# Nanobody mutations at an interface with a peroxiredoxin

The target is a glutathione-dependent peroxiredoxin from Myxococcota.

Target sequence: MIEVGQKIPSVTIKQATAEGGADVNPAELFAGKKVIMFSLPGAFTPTCSQKHLPGYVAELSNLKAKGVDIVACLSVNDAWVMKSWAEQHDALGKIVMLADGNGDFTKALGIEVDLAKAQMGLRARRGVIVFENGVAKSVDMEEPGKFEVSSAEACSRKLG

Starting nanobody, numbered sequentially along the chain: QVQLQESGGGLVQPGGSLRLSCAASGSISDYDGDGWYRQAPGKQREPVAISILGEFTYYAEPVKGRFTISRDNAQNKVYLQMNSLKPEDTAVYYCWLQGLRSGSESWGQGTQVTVSS

Computed backbone of the complex, before any changes:
Amino acid sequence: MIEVGQKIPSVTIKQATAEGGADVNPAELFAGKKVIMFSLPGAFTPTCSQKHLPGYVAELSNLKAKGVDIVACLSVNDAWVMKSWAEQHDALGKIVMLADGNGDFTKALGIEVDLAKAQMGLRARRGVIVFENGVAKSVDMEEPGKFEVSSAEACSRKLG
Amino acid sequence: QVQLQESGGGLVQPGGSLRLSCAASGSISDYDGDGWYRQAPGKQREPVAISILGEFTYYAEPVKGRFTISRDNAQNKVYLQMNSLKPEDTAVYYCWLQGLRSGSESWGQGTQVTVSS
Repeated sequence: MIEVGQKIPSVTIKQATAEGGADVNPAELFAGKKVIMFSLPGAFTPTCSQKHLPGYVAELSNLKAKGVDIVACLSVNDAWVMKSWAEQHDALGKIVMLADGNGDFTKALGIEVDLAKAQMGLRARRGVIVFENGVAKSVDMEEPGKFEVSSAEACSRKLG
Repeated sequence: QVQLQESGGGLVQPGGSLRLSCAASGSISDYDGDGWYRQAPGKQREPVAISILGEFTYYAEPVKGRFTISRDNAQNKVYLQMNSLKPEDTAVYYCWLQGLRSGSESWGQGTQVTVSS
């Protein structure tokens, strides 16, 4: 798992846009920026849709006022799923929707989890990583069944 | 590896309820999978209820709507609430934990549940 002080891995994935998927390398996108990247097990799943993504949409203005340049959502989903999900939550064009459909970036970060028993395959853990100029400054992953450290509210408090 | 001890099994009449408890010898916070399996006489051990990350839950079809899995990280326990019990629920029930990143598994010794008049 990525640790505080380590550089973001350089992996090309997709960003969900209005046209579908566009190639993106988060290491290049986040260079020189203060970034909050939250991760979750999947678009359209209960906690992700009810709390996690909507919380960041609601807090986006406050986070930007505190100096955050980019808020990004990472999920092991294709860009078409991520686009539709972002549209449903009014997040497209506001939250950078990182569609890691093959799980390559998730695995490079070391935040993968095997959800085969849930018929979901390989997915990302629920959490949040703060990057400054591509260097991890905090790494917070949720305990099973919790939604406490990775919420937009928790992240806003830490930015003080 | 934690050690697991089940309790709460026993003899119950059809339509009754039981609550199985599984106590772990240490912290369960690092175990991403928790669950209950059962083995009826002459049958293979089968999953009954499995919870992944505490939010993605599978129930075997015969128990859907009747059984509920839960966990208490603070007390290091996993539970199975069994309602509307039927004779076909008679089995040895095993508690199970898995660290999905580590691949480690822990199994309880089993507790007998008998549903009979």

All structures are predicted, and each effect reflects a computed interface score rather than a measurement.

## 1. Phe56 to Tyr and Arg101 to Pro

Nanobody Phe56 (CDR2) rests against target Pro41, Thr45, Leu115 and Met120. Nanobody Arg101 (CDR3) forms a salt bridge with target Glu112, hydrogen-bonds to the Gly110 and Glu112 backbone, and lies against the like-charged Arg125. The mutant is inferior by the score. It has no reliable placement, and the two effects cannot be separated.

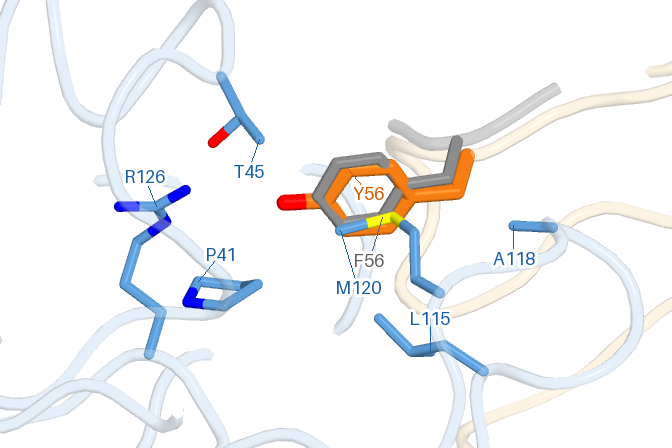
Phe56 to Tyr, with the old side chain gray, the new one orange, and target residues including Pro41, Thr45, Leu115 and Met120 blue. Here and below, any dashes link polar atoms that lie close in one sampled model; some don't hold up in repeat predictions, and the text doesn't count them.

## 2. Gly54 to Tyr and Arg101 to Asn

Nanobody Gly54 (CDR2) grazes target Pro144 and Gly145, while Arg101 pairs with target Glu112. These mutations are predicted to be damaging. The new contacts are uncertain, but a neutral asparagine cannot keep the salt bridge.

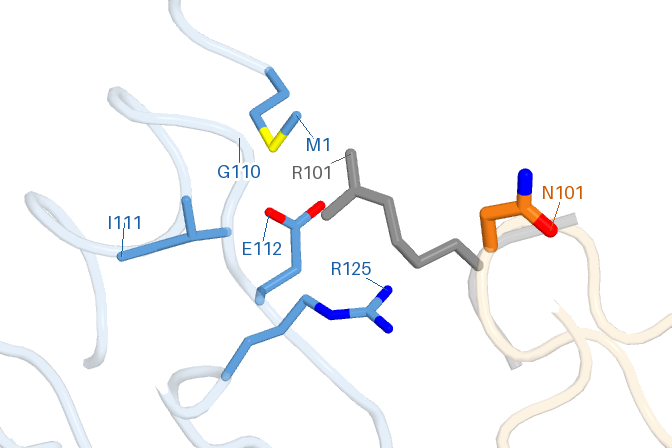
Arg101 to Asn, overlaid on the parent pose near target Glu112 and Arg125.

## 3. Asp32 to Arg

Nanobody Asp32 (CDR1) forms a salt bridge with target Arg125. Reversing its charge is predicted to be damaging. No dependable pose emerges, plausibly because the two arginines repel each other.

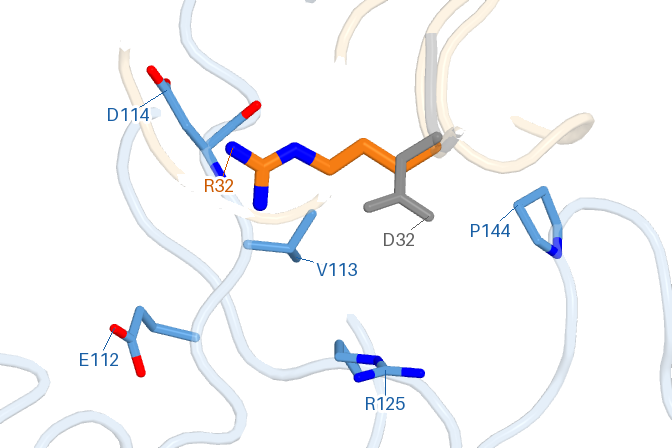
Asp32 to Arg near target Asp114 and Arg125.

## 4. Glu55 to Asp and Arg101 to Phe

Nanobody Glu55 (CDR2) and Arg101 form salt bridges with target Arg126 and Glu112, respectively. By the score, the mutant is inferior. Its placement is unresolved, though shortening the acid and removing the positive charge could disturb both pairs.

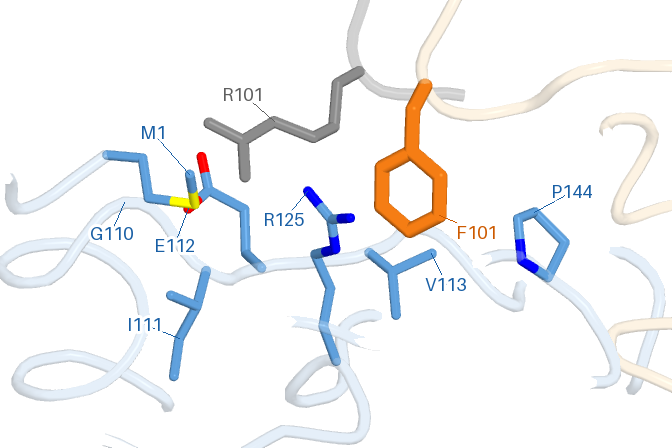
Arg101 to Phe near target Glu112, Val113 and Arg125.

## 5. Gly54 to Asn and Arg101 to Leu

Nanobody Gly54 lightly touches target Pro144 and Gly145, and Arg101 engages target Gly110 and Glu112. The combination is predicted to be damaging. The model gives no trustworthy contacts, but leucine cannot supply arginine's polar interactions.

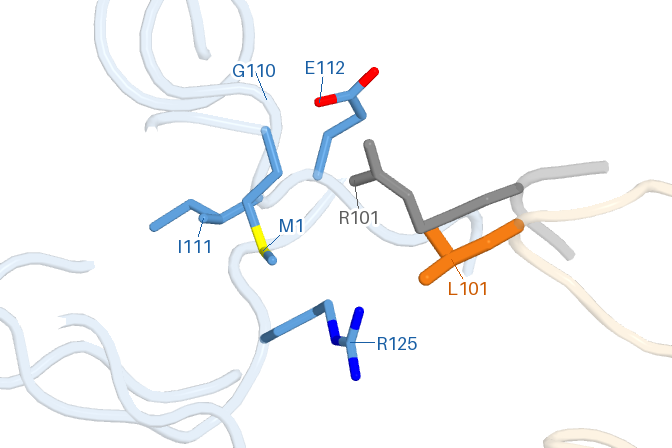
Arg101 to Leu near target Gly110 and Glu112.

## 6. Asp32 to Leu and Leu53 to Val

Nanobody Asp32 pairs with target Arg125, while Leu53 (CDR2) contacts target Val113 and Leu115 and shares a backbone hydrogen bond with Gly145. The mutations are predicted to be tolerated without gain, so the starting design remains the parent sequence.

Leu32 meets target Val113 and Pro144, and Val53 keeps the backbone bond. Among other shifts, nanobody Gly54 gains a backbone hydrogen bond to target Thr47, while Phe56 loses target Pro41 and Thr45. Gains and losses may cancel.

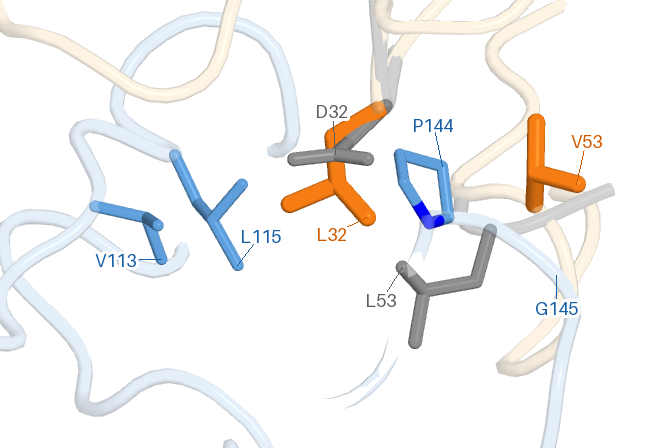
Leu53 to Val and Asp32 to Leu near target Val113, Pro144 and Gly145, with the parent overlaid on the new pose.

## 7. Ser29 to Pro and Phe56 to Tyr

Nanobody Ser29 (CDR1) touches target Glu143, and Phe56 covers the patch around target Pro41 and Met120. This mutant is inferior by the score and cannot be placed reliably. A hydroxyl may suit that largely nonpolar patch poorly, although Tyr56 is never tested alone.

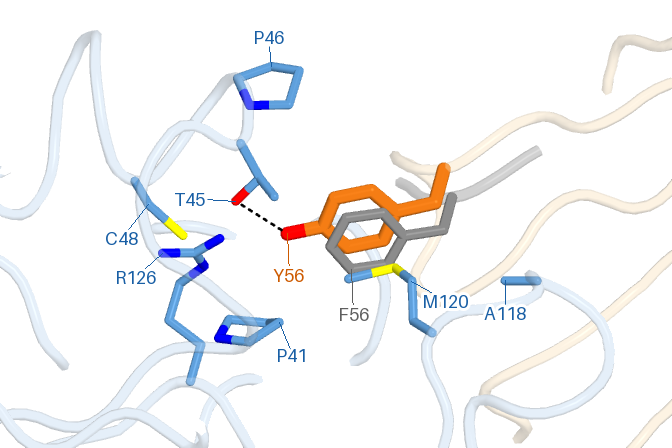
Phe56 to Tyr near target Pro41, Thr45 and Met120.

## 8. Arg101 to Phe

Nanobody Arg101, which contacts target Gly110, Glu112 and Arg125, is here replaced alone. The mutation is predicted to be damaging. As with proline, asparagine and leucine here, the pose is uncertain, suggesting that the starting design relies on arginine's salt bridge and hydrogen bonds.

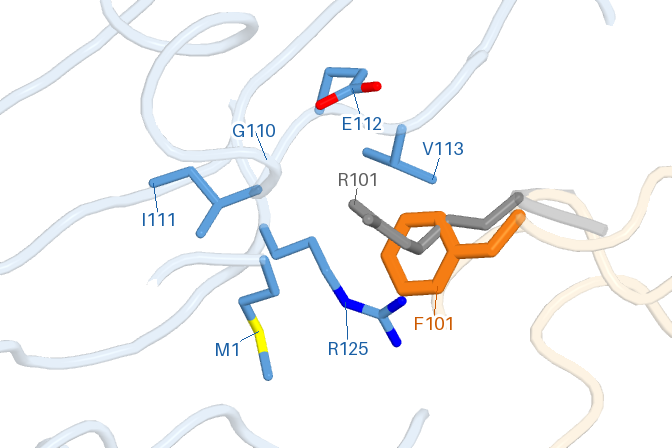
Arg101 to Phe, overlaid on the parent pose near target Gly110, Glu112 and Arg125.

## 9. Tyr58 to Thr and Leu100 to Phe

Nanobody Tyr58 (CDR2) brushes target Lys117, and Leu100 (CDR3) sits against target Val113. The mutant is superior by the score and becomes the parent sequence. Phe100 spans target Glu112, Val113 and Asp114, whereas Thr58 only skims target Lys117 and Ala118. The ring's wider coverage of the strand is a likely explanation, but neither mutation is isolated.

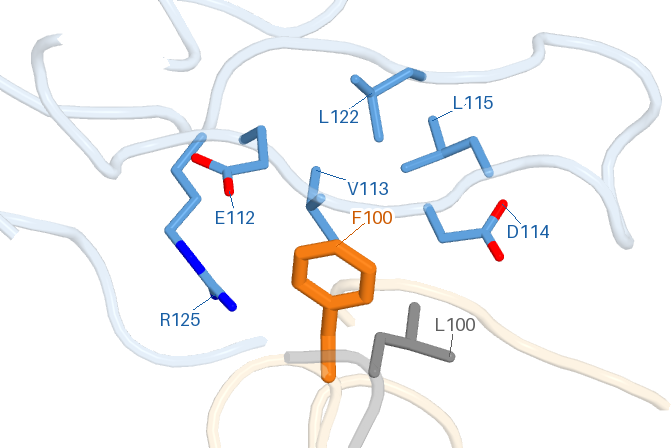
Leu100 to Phe beside target Glu112, Val113 and Asp114.

## 10. Glu55 to Trp

Nanobody Glu55 pairs with target Arg126. Tryptophan here is predicted to be severely damaging. No reliable complex results, probably reflecting the lost salt bridge, the added bulk, or both.

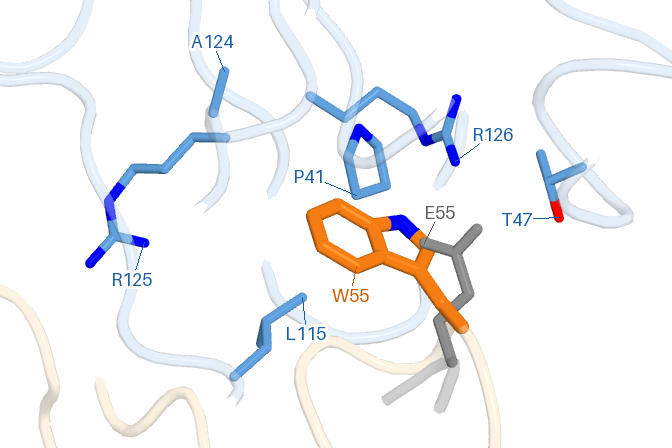
Glu55 to Trp near target Thr47 and Arg126.

## 11. Ile52 to Leu and Phe100 to Tyr

Nanobody Ile52 (CDR2) contacts target Leu115 and Lys117, and Phe100 lies along target Glu112, Val113 and Asp114. Together the mutations are predicted to be advantageous, and both enter the parent sequence. Those contacts persist, with Leu52 adding target Ala118 and Tyr100 adding target Leu122. Either extension of the packing could contribute.

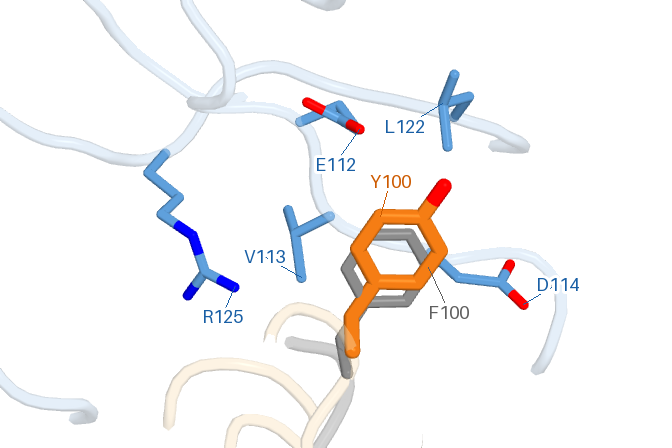
Phe100 to Tyr near target Val113, Asp114 and Leu122.

## 12. Tyr31 to Trp and Trp96 to Ile

Nanobody Tyr31 (CDR1) scarcely reaches target Pro144, while Trp96 (CDR3) lies against target Lys117. By the score, this pair is inferior. Trp31 stays peripheral and Ile96 hardly meets the lysine, which gains a hydrogen bond from nanobody Gln98 and a salt bridge from nanobody Glu105. These polar contacts may not compensate for the lost aromatic surface.

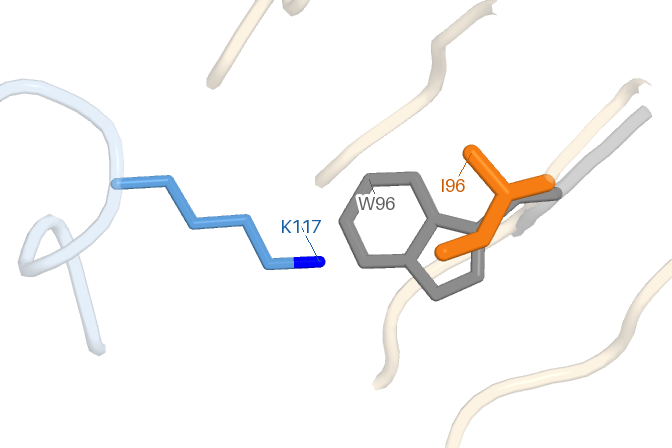
Trp96 to Ile beside target Lys117.

## 13. Phe56 to Leu and Thr58 to Arg

Nanobody Phe56 contacts target Pro41, Thr45, Leu115 and Met120, and Thr58 grazes target Lys117 and Ala118. The mutant is far inferior by the score. Leu56 retains only target Met120, Arg58 remains marginal, and nanobody Asp32 loses its salt bridge to target Arg125. Leucine probably underfills the patch, though the added positive charge may also matter.

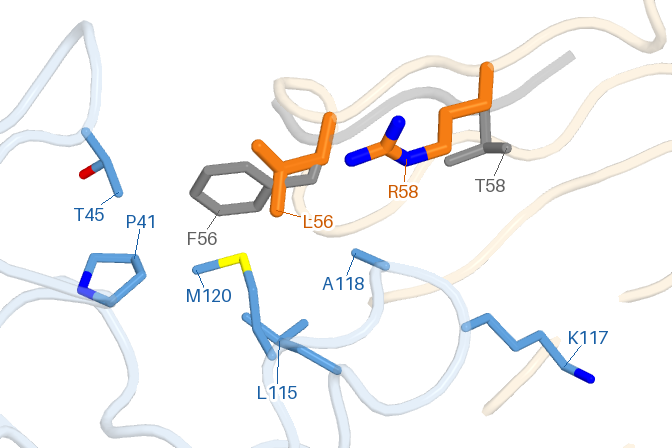
Phe56 to Leu and Thr58 to Arg near target Pro41, Ala118 and Met120.

## 14. Gly54 to Lys and Glu55 to Gln

Nanobody Gly54 skims target Pro144 and Gly145. In this parent sequence, Glu55 hydrogen-bonds to target Thr47 as well as pairing with Arg126. The change is predicted to be damaging.

Lys54 settles against target Pro144 and Gly145, but Gln55 hardly reaches either former partner. Among other shifts, nanobody Ser29 loses target Glu143, while Arg101 and Glu105 gain salt bridges to target Glu112 and Lys117. Losing the acid at position 55 is a plausible cause.

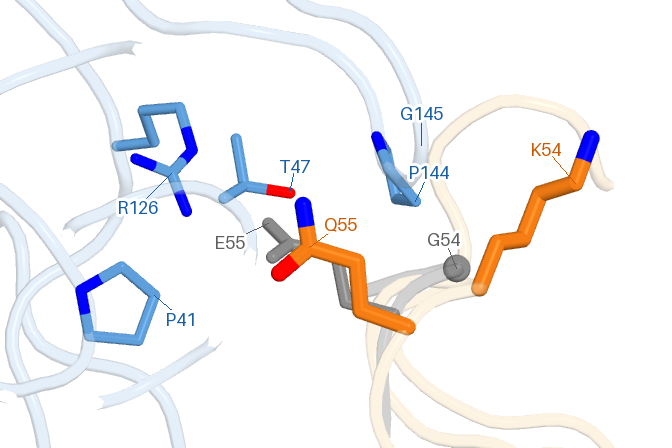
Glu55 to Gln and Gly54 to Lys near target Thr47, Arg126 and Pro144.

## 15. Asp32 to Leu and Tyr100 to Phe

Nanobody Asp32 touches target Val113 and pairs with Arg125, while Tyr100 covers target Glu112, Val113, Asp114 and Leu122. The mutant is about level by the score and is not carried forward. Leu32 keeps target Val113, and Phe100 contacts target Val113, Arg125 and Pro144. This packing may offset the lost salt bridge and the contacts lost from nanobody Ser29, Arg71 and Asn73 to target Glu143 and Pro144.

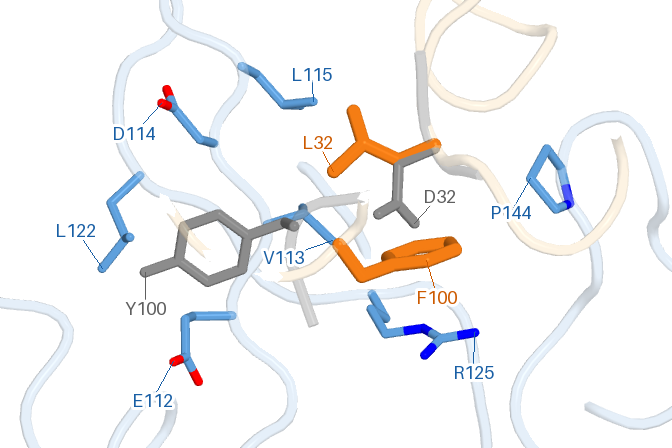
Tyr100 to Phe and Asp32 to Leu near target Val113, Arg125 and Pro144.

## 16. Asp32 to Tyr

Nanobody Asp32, in contact with target Val113 and Arg125, is mutated alone. Tyrosine is predicted to be advantageous and is retained. Tyr32 lies along target Val113, Asp114 and Leu115 and hydrogen-bonds to the Asp114 backbone. This fit to the strand apparently outweighs the salt bridge it replaces.

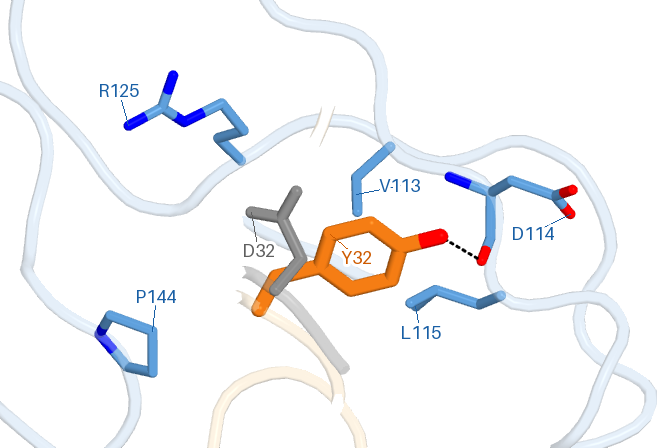
Asp32 to Tyr beside target Val113, Asp114 and Leu115.

## Resulting design and target preferences

Mutant 16 is the best design and is far superior to the start by the score. It carries Asp32 to Tyr, Ile52 to Leu, Tyr58 to Thr and Leu100 to Tyr.

Final sequence: QVQLQESGGGLVQPGGSLRLSCAASGSISDYYGDGWYRQAPGKQREPVAISLLGEFTTYAEPVKGRFTISRDNAQNKVYLQMNSLKPEDTAVYYCWLQGYRSGSESWGQGTQVTVSS

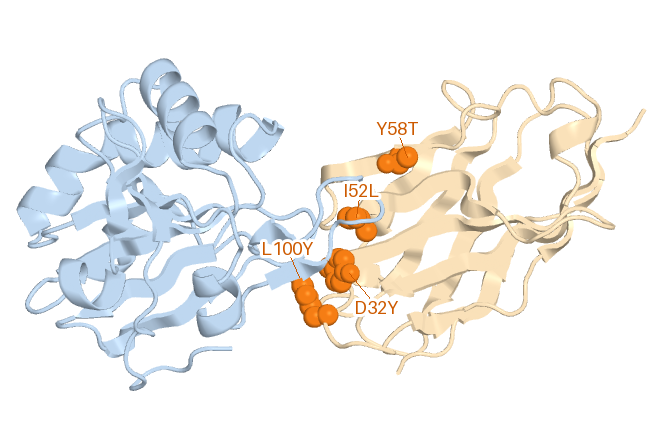
The final complex, with the target pale blue, the nanobody pale orange and side chains that differ from the start as orange spheres.

The predictions favor aromatic side chains at nanobody positions 32 and 100, against the target strand around Val113, with the clearest evidence for Tyr32. In CDR2 they favor Phe56 on the patch around target Pro41 and Met120, Glu55 opposite target Arg126 and Thr47, and aliphatic residues at 52 and 53 beside target Leu115. Target Lys117 appears best served by a broad ring at nanobody position 96, alongside a hydrogen bond from framework Tyr37.

In the nanobody, the predictions disfavor arginine at 32 and tryptophan at 55. Paired mutations also argue, less directly, against aspartate or glutamine at 55 and tyrosine or leucine at 56. Keeping Arg101 is favored in the starting design, although it is not among the main contacts of the final model.